Nanobody variants against a bacterial plasmid stabilization system protein

The starting design is a 119-residue nanobody (VHH), modelled against a largely helical face of a bacterial plasmid stabilization system protein.

Target sequence: MRIIWSPLAVESVTEIAEYISQDKPSAAEKWVDTIFSKVEQLKSSPALGRIVPEISNDKFRELIYGNYRVIYRIEQSQISILTIRHGKQILPVEEIME

Starting design: QLQLVESGGGLVQPGGSLRLSCEASGFTVSTVATGWYRQAPGKQRELVAFIIIKSTILYADSVKGRFTISRDNAKNTVYLQMNSLRPEDTAIYYCAADMLRRGILNTYWGKGTPVTVSS

This is the structural model for those sequences.
């Protein structure tokens, strides 16, 4: 299956990487590489992530890495990476489901 | 004033090549995440290629191996080299920059440059 990155997801990666890099730039690069690597695994294993509890729909899943949640949607021929949030952030369900 | 100005779009045959340019003014491209999105009629705007930090580049699966993003810091310009073009690459291509200003990250967009791939 193909991976599609939404603008919101790219923005999320950028924001988190900038936050981490303020303390340790090499940690930010490693974090980004790890996120990309975990998302790549979804090509062969779309249901690897668990169902997003805030969304009552089994097509919306998440990968957990540390305190970060990678929110994605399983579609017929592709996987859409929707956003990445810290585990303590409120998930913007309405924006995600648009 | 912040500006992103795209150029290099046009009509090209399948299998052809185009090079898109995005000249930035009002900020330095090497200090922010920058790249390209595209939007075909009736579809959502989708990522094509983005430079997130220094050497980390994200490509859409549909363009991997065919498109290359690069940056010329002396010209403050981001490039997208598009090879082996297909009809499904037809879209308006937008340059974008993700900038942190006053603690808020926002995406700034160019006006877009149209690319048409057809025989």

All structures and effects on binding are computational calls drawn from a predicted interface, not measurements. Residues are numbered sequentially along each chain, not by an antibody scheme.

The binder's CDR2 covers a mostly hydrophobic patch: Phe50 lies on target Val10, Ile52 on target Val13 and Phe36, Ile53 on target Glu29, Thr56 on target Val32, and Leu58 on target Trp5 and Phe36. In CDR3, Asp98, Leu105 and Thr107 gather around target Glu11 and Thr14, and Ala33 of CDR1 also meets that threonine. From the framework, Tyr37 and Trp109 rest on target Pro7 and Leu47 on target Trp5 and Val10, while Asp61 and Lys64 form salt bridges with target Lys43 and Glu40, respectively. Each step mutates the baseline, meaning the best binder so far.

Step 1. Compared with the baseline, the binder carrying I53H/T56K shows about the same predicted affinity. His53 keeps the contact with target Glu29 and adds target Ala17 and Ala28. Lys56 stays on target Val32, reaches Glu29 and forms a salt bridge with Asp33, while binder Leu105 leaves target Thr14. The added contacts bring no net benefit, and neither mutation is kept.

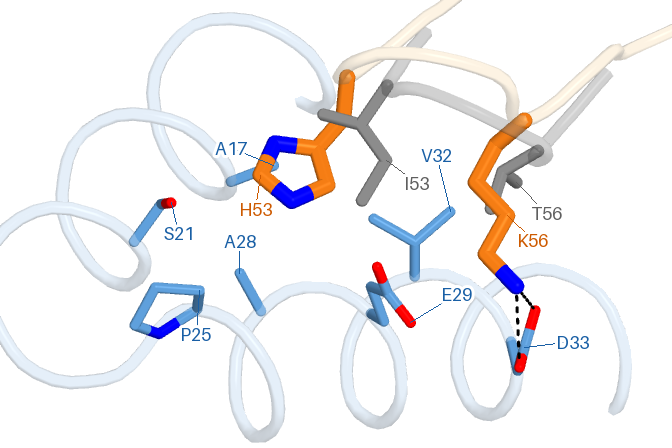
I53H/T56K near target Ala17, Ala28, Glu29, Val32 and Asp33, with old side chains in gray, new ones in orange and target residues in blue. Each close-up shows one of several predicted models, with close polar atoms joined by dashes; the text counts only contacts that most of the models share.

Step 2. With I52V/I53Y, the binder is predicted to underperform the baseline. The shorter Val52 holds target Phe36 but loses Val13, while Tyr53 spreads over target Ala17, Ser21, Ala28 and Glu29. Lost hydrophobic packing may outweigh the ring's wider reach, though the pair does not separate these effects. The baseline stays.

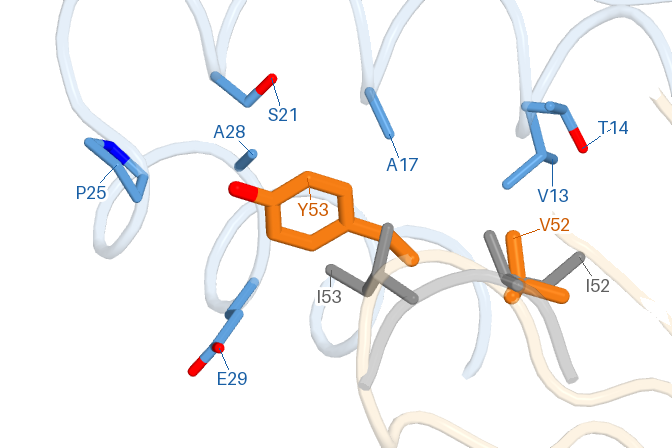
I52V/I53Y near target Val13, Ala17, Ser21, Ala28 and Glu29.

Step 3. Variant F50L/T56I is modelled as likely looser than the baseline. The binder can no longer be placed reliably, so there are no new contacts to read. Phe50 and Thr56 normally lie on target Val10 and Val32; losing the aromatic ring is one possible cause, but either mutation could be responsible. Both are dropped.

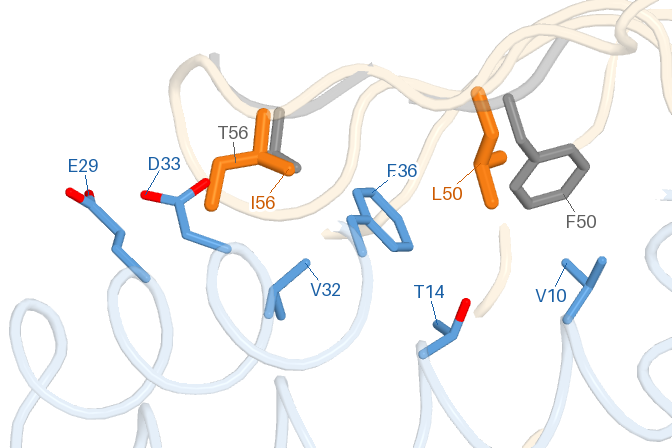
F50L/T56I near target Val10, Thr14, Val32 and Phe36.

Step 4. The bottom line on D98R is much poorer predicted binding. Asp98 sits against target Glu11 and hydrogen-bonds to target Thr14, whereas the arginine variant yields no dependable complex. A positive charge looks attractive beside a glutamate, but this long side chain probably does not fit. Asp98 stays.

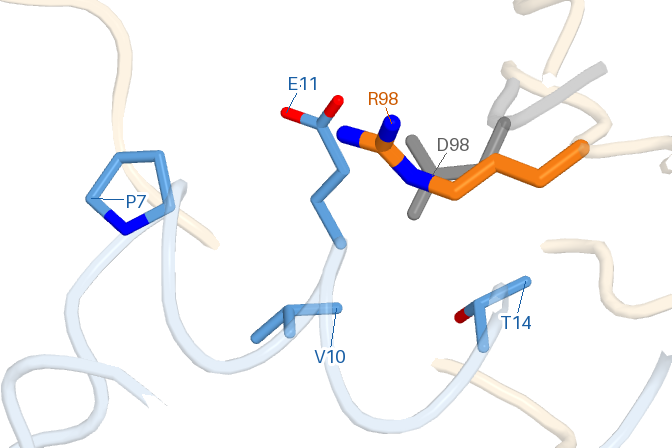
D98R near target Pro7, Val10, Glu11 and Thr14.

Step 5. Relative to the baseline, I52L/D98L shows a large loss of predicted affinity. The docking is uncertain. Leu98 cannot make the aspartate's hydrogen bond to target Thr14, and Leu52 changes the branching of a side chain that meets target Val13 and Phe36. Either could matter, and neither is kept.

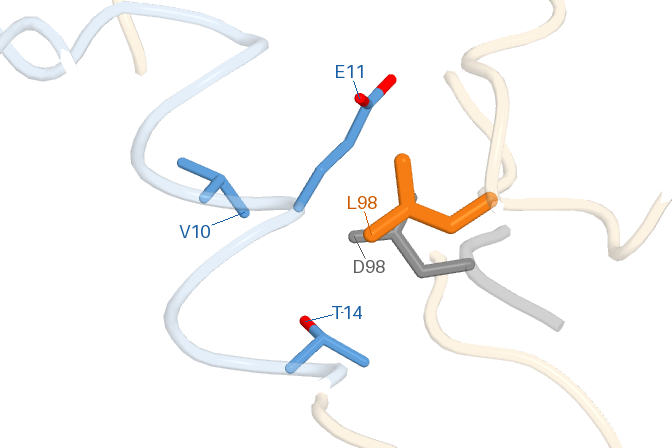
D98L near target Val10, Glu11 and Thr14.

Step 6. Assessed with T107A, the binder falls far below the baseline in the prediction. Thr107 hydrogen-bonds to target Glu11 through its backbone and its hydroxyl. Alanine removes the hydroxyl, and no convincing binding geometry remains, suggesting that this polar side chain helps anchor CDR3. Thr107 is retained.

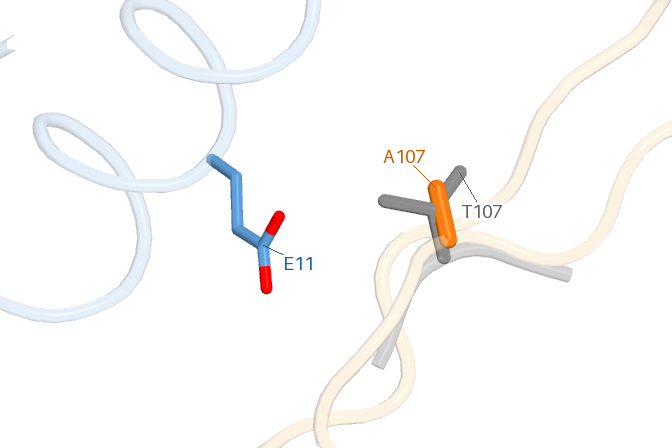
T107A beside target Glu11.

Step 7. Variant I53N comes out likely much looser than the baseline in the model. Ile53 rests against target Glu29; with asparagine, the binder's position is unresolved. The two side chains are similar in size, so the loss of nonpolar surface is a plausible cause. Ile53 stays.

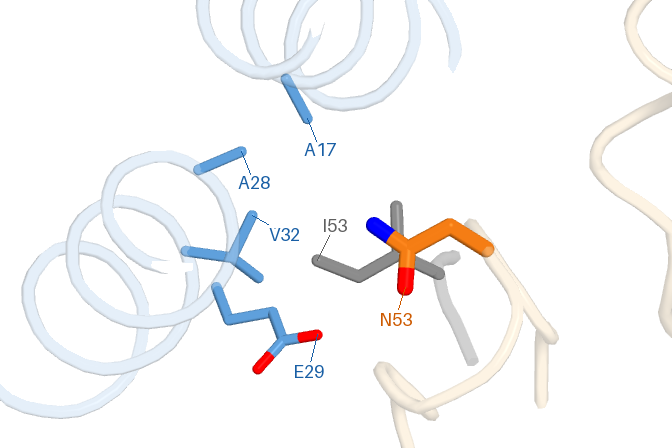
I53N near target Ala17, Ala28, Glu29 and Val32.

Step 8. For D98N, the bottom line is improved predicted binding. Asn98 keeps the packing against target Glu11 and Thr14 and the hydrogen bond to Thr14, but no longer puts a negative charge beside the glutamate. Relieving that repulsion while preserving shape probably explains the gain. D98N enters the baseline.

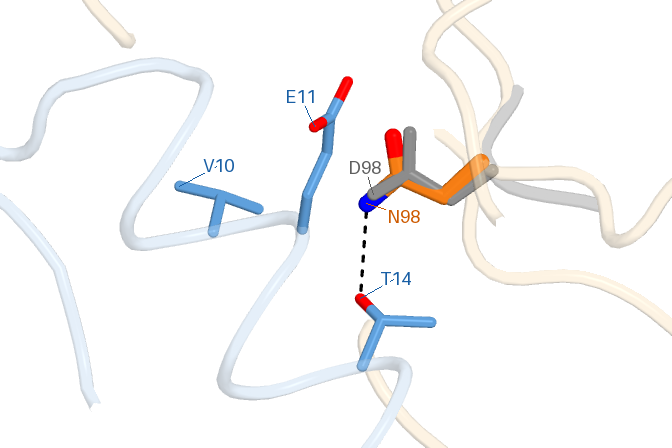
D98N near target Val10, Glu11 and Thr14.

Step 9. Against the baseline, the binder carrying I53F/K54G shows a loss of predicted affinity. Ile53 by now touches target Ala17, Ala28 and Glu29; Phe53 trades the last of these for target Ser21. Gly54 gives up the lysine's salt bridge to target Glu29 and finds no stable partner, and binder Asp61 loses its hydrogen bond to the backbone of target Ile3. Withdrawal from the glutamate may contribute. The pair is dropped.

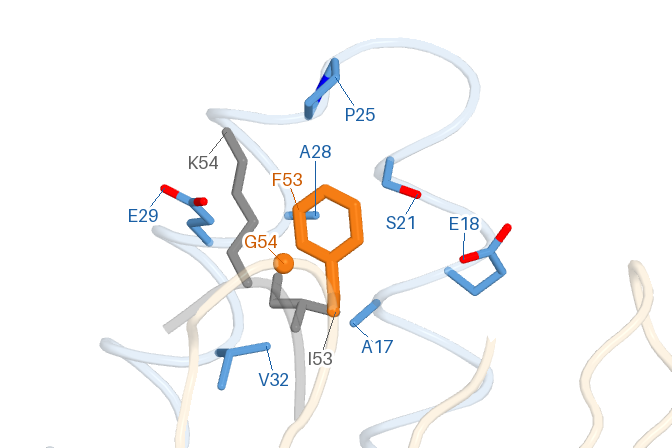
I53F/K54G near target Ala17, Ser21, Ala28 and Glu29.

Step 10. With L58W, the binder is expected to underperform the baseline. Trp58 meets target Trp5 and Phe36 as leucine does, but the framework contacts shift. Binder Asp61 loses its hydrogen bond to target Ile3, binder Lys64 loses its salt bridge to target Glu40, and binder Lys43 approaches the like-charged target Arg2. Despite some added packing elsewhere, the bulky ring may unseat this edge. Leu58 stays.

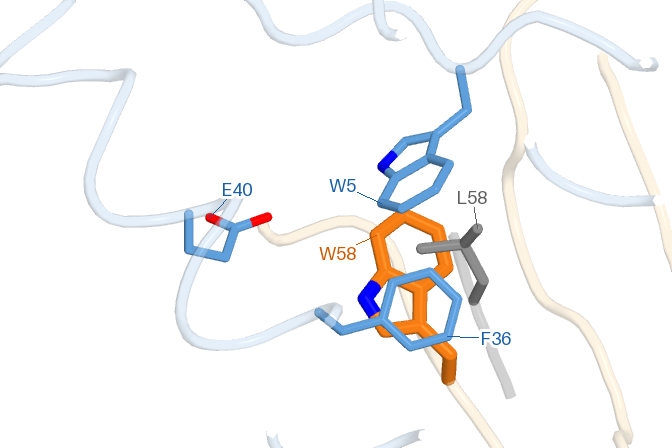
L58W near target Trp5, Phe36 and Glu40.

Step 11. Variant F50Y/N98V is computed as likely looser than the baseline. Tyr50 lies on target Val10 as phenylalanine does. Val98 still touches target Glu11 and Thr14 but cannot hydrogen-bond to the threonine. That is the visible loss, although a cost from the tyrosine hydroxyl is not excluded. Neither mutation is kept.

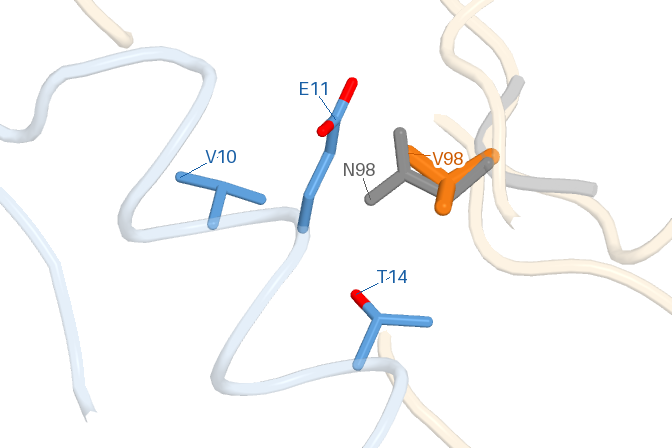
N98V near target Val10, Glu11 and Thr14.

Step 12. The bottom line on T56K/L105F is greatly improved predicted binding. Lys56 keeps target Val32, trades Phe36 for Glu29 and forms a salt bridge with Asp33. Phe105 covers target Glu11, Thr14 and Glu15, as leucine does, but with a broader face. Binder Phe50 and Ile52 gain contact with target Thr14, while binder Asn98 loses its packing there and Lys64 its salt bridge. T56K also appears in the neutral step 1, which hints at a role for the ring, but the backgrounds differ. Both mutations enter the baseline.

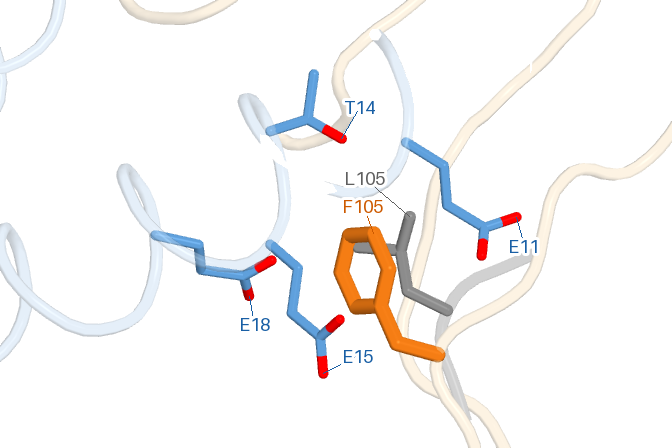
L105F near target Glu11, Thr14, Glu15 and Glu18.

Step 13. Compared with the baseline, T107K shows a loss of predicted affinity. Lys107 leans on target Glu11 and bonds to the backbone of target Pro7, but the threonine's hydrogen bonds to the glutamate disappear and no salt bridge replaces them. Binder Trp109 also leaves target Pro7. Hydrogen-bond geometry seems to matter more here than opposite charge, and Thr107 stays.

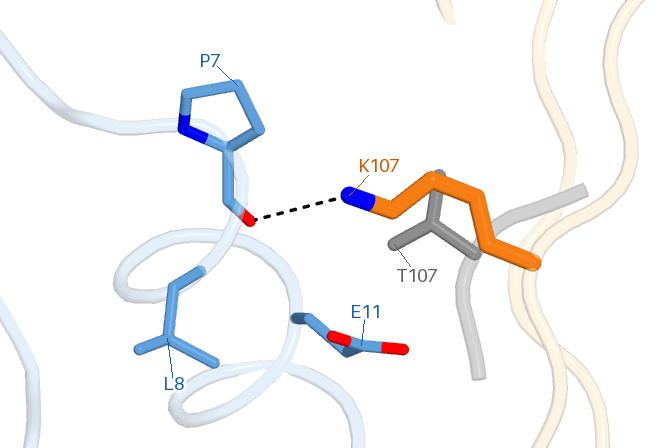
T107K near target Pro7, Leu8 and Glu11.

Step 14. Assessed with A33G/K56N, the binder is predicted to outperform the baseline. Unlike alanine, which sits against target Thr14, Gly33 only grazes that residue and target Glu18. Asn56 stays on target Glu29 and Val32 and replaces the salt bridge to Asp33 with a hydrogen bond. Binder Asn98 regains its packing on target Thr14 as binder Phe50 loses it. Removing the methyl group may let CDR3 settle, but the contacts do not clearly explain the gain. Both mutations are carried forward.

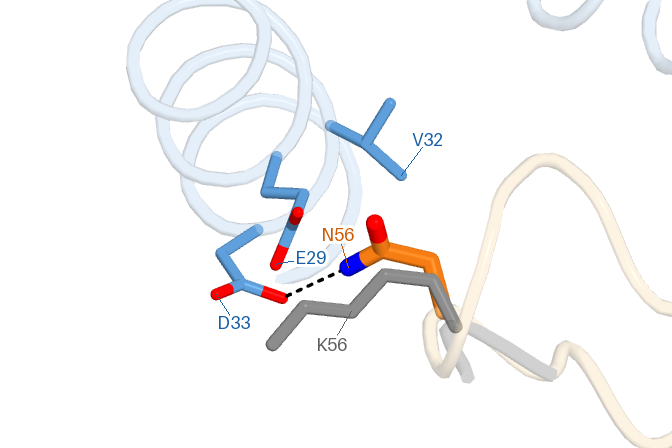
K56N near target Glu29, Val32 and Asp33.

Step 15. Variant F50I is modelled as likely looser than the baseline. Ile50 still reaches target Val10, but its neighbours shift: Ile52 loses target Val13, Ile53 trades target Ala28 for Glu18, and Lys54 leaves target Glu29. The phenyl ring may help seat the rest of CDR2. Phe50 stays.

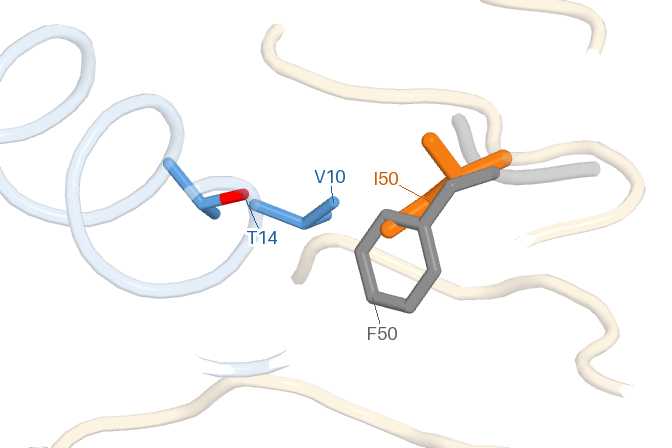
F50I near target Val10 and Thr14.

Step 16. For F50R/S55D, the bottom line is much poorer predicted binding. No trustworthy arrangement of the complex emerges. Arg50 would put a charge where phenylalanine covers target Val10, and Asp55 would put an acid where serine skims target Glu29. Both are plausible penalties, and the pair is dropped.

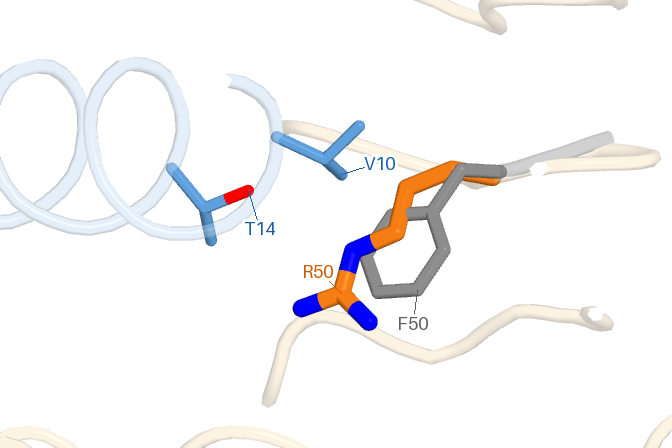
F50R near target Val10 and Thr14.

Step 17. Relative to the baseline, N98I/N106F shows a large loss of predicted affinity. Ile98 adds contact with target Val10 but forfeits the hydrogen bond to target Thr14, and binder Phe105 lifts off target Glu11 and Thr14. Binder position 106 hardly reaches target Glu11 with either side chain. Disruption around Ile98 is the likelier cause, though Phe106 could alter the loop. Neither is kept.

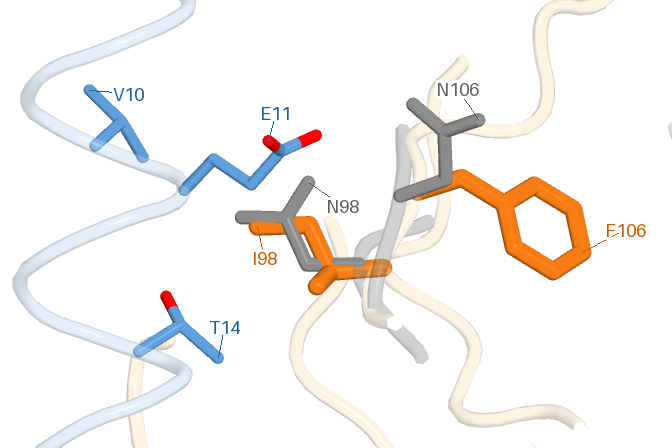
N98I/N106F near target Val10, Glu11 and Thr14.

Step 18. With N56R/F105Y, the binder is predicted to perform like the baseline. Arg56 forms salt bridges with target Glu29 and Asp33, and Tyr105 keeps the ring's packing while adding a hydrogen bond to target Glu18. Meanwhile binder Ile52 loses target Thr14 and Val32, and binder Lys54 loses target Glu29. These changes may cancel, and the baseline stands.

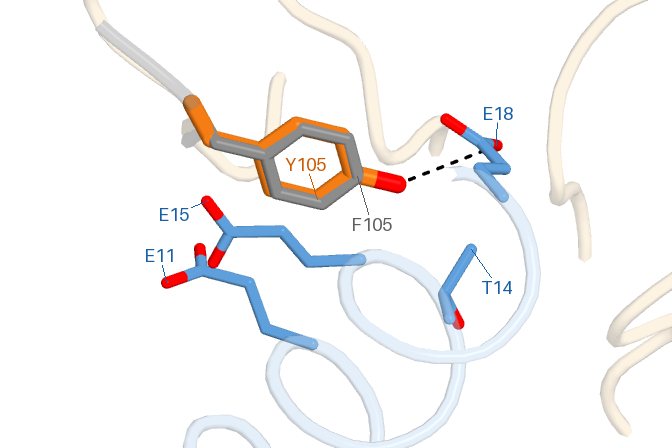
F105Y near target Glu11, Thr14, Glu15 and Glu18.

Step 19. Variant L58F is computed as likely much looser than the baseline. Phe58 meets the same target Trp5 and Phe36, while binder Ile52 loses target Thr14 and binder Lys54 loses target Glu29. As with tryptophan, a ring may fit poorly here, although these modest contact changes do not explain the size of the drop. Leu58 stays.

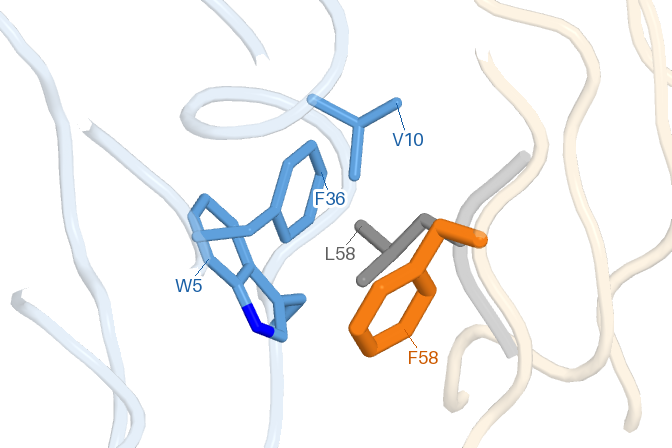
L58F near target Trp5, Val10 and Phe36.

The best design overall is the baseline set in step 14, which differs from the start by A33G/T56N/D98N/L105F. Its predicted binding is far better than that of the starting design, and its interface is modelled with confidence.

Final design: QLQLVESGGGLVQPGGSLRLSCEASGFTVSTVGTGWYRQAPGKQRELVAFIIIKSNILYADSVKGRFTISRDNAKNTVYLQMNSLRPEDTAIYYCAANMLRRGIFNTYWGKGTPVTVSS

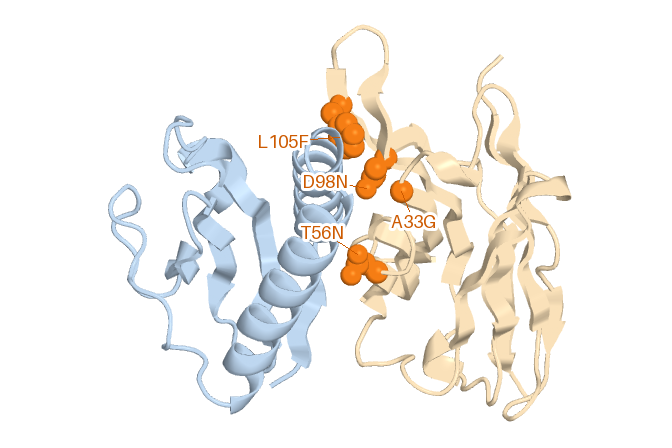
The whole final complex, with the target in pale blue, the binder in pale orange and the side chains that differ from the start as orange spheres.

Around target Glu11 and Thr14, the predictions favor compact, neutral hydrogen-bonding side chains: Asn98 and Thr107 on the binder. The target's acidity is a poor guide here, since arginine at 98 and lysine at 107 both fare worse, as does every variant with an aliphatic residue at either position. An aromatic ring at binder position 105 suits the target helix from Glu11 to Glu18, and glycine is accommodated at binder position 33, though both are tested only alongside other mutations.

On the hydrophobic patch, the predictions favor keeping binder Phe50, Ile52, Ile53 and Leu58, flanked by the unvaried framework residues Tyr37, Leu47 and Trp109. Binder position 56 accepts a polar side chain that reaches target Asp33, and it need not be charged. The changes to avoid in this part of the binder are aromatic bulk at 58, replacement of the phenyl ring at 50 and a small polar residue such as asparagine at 53. Added salt bridges do not reliably improve predicted binding, so each needs weighing against any packing lost nearby.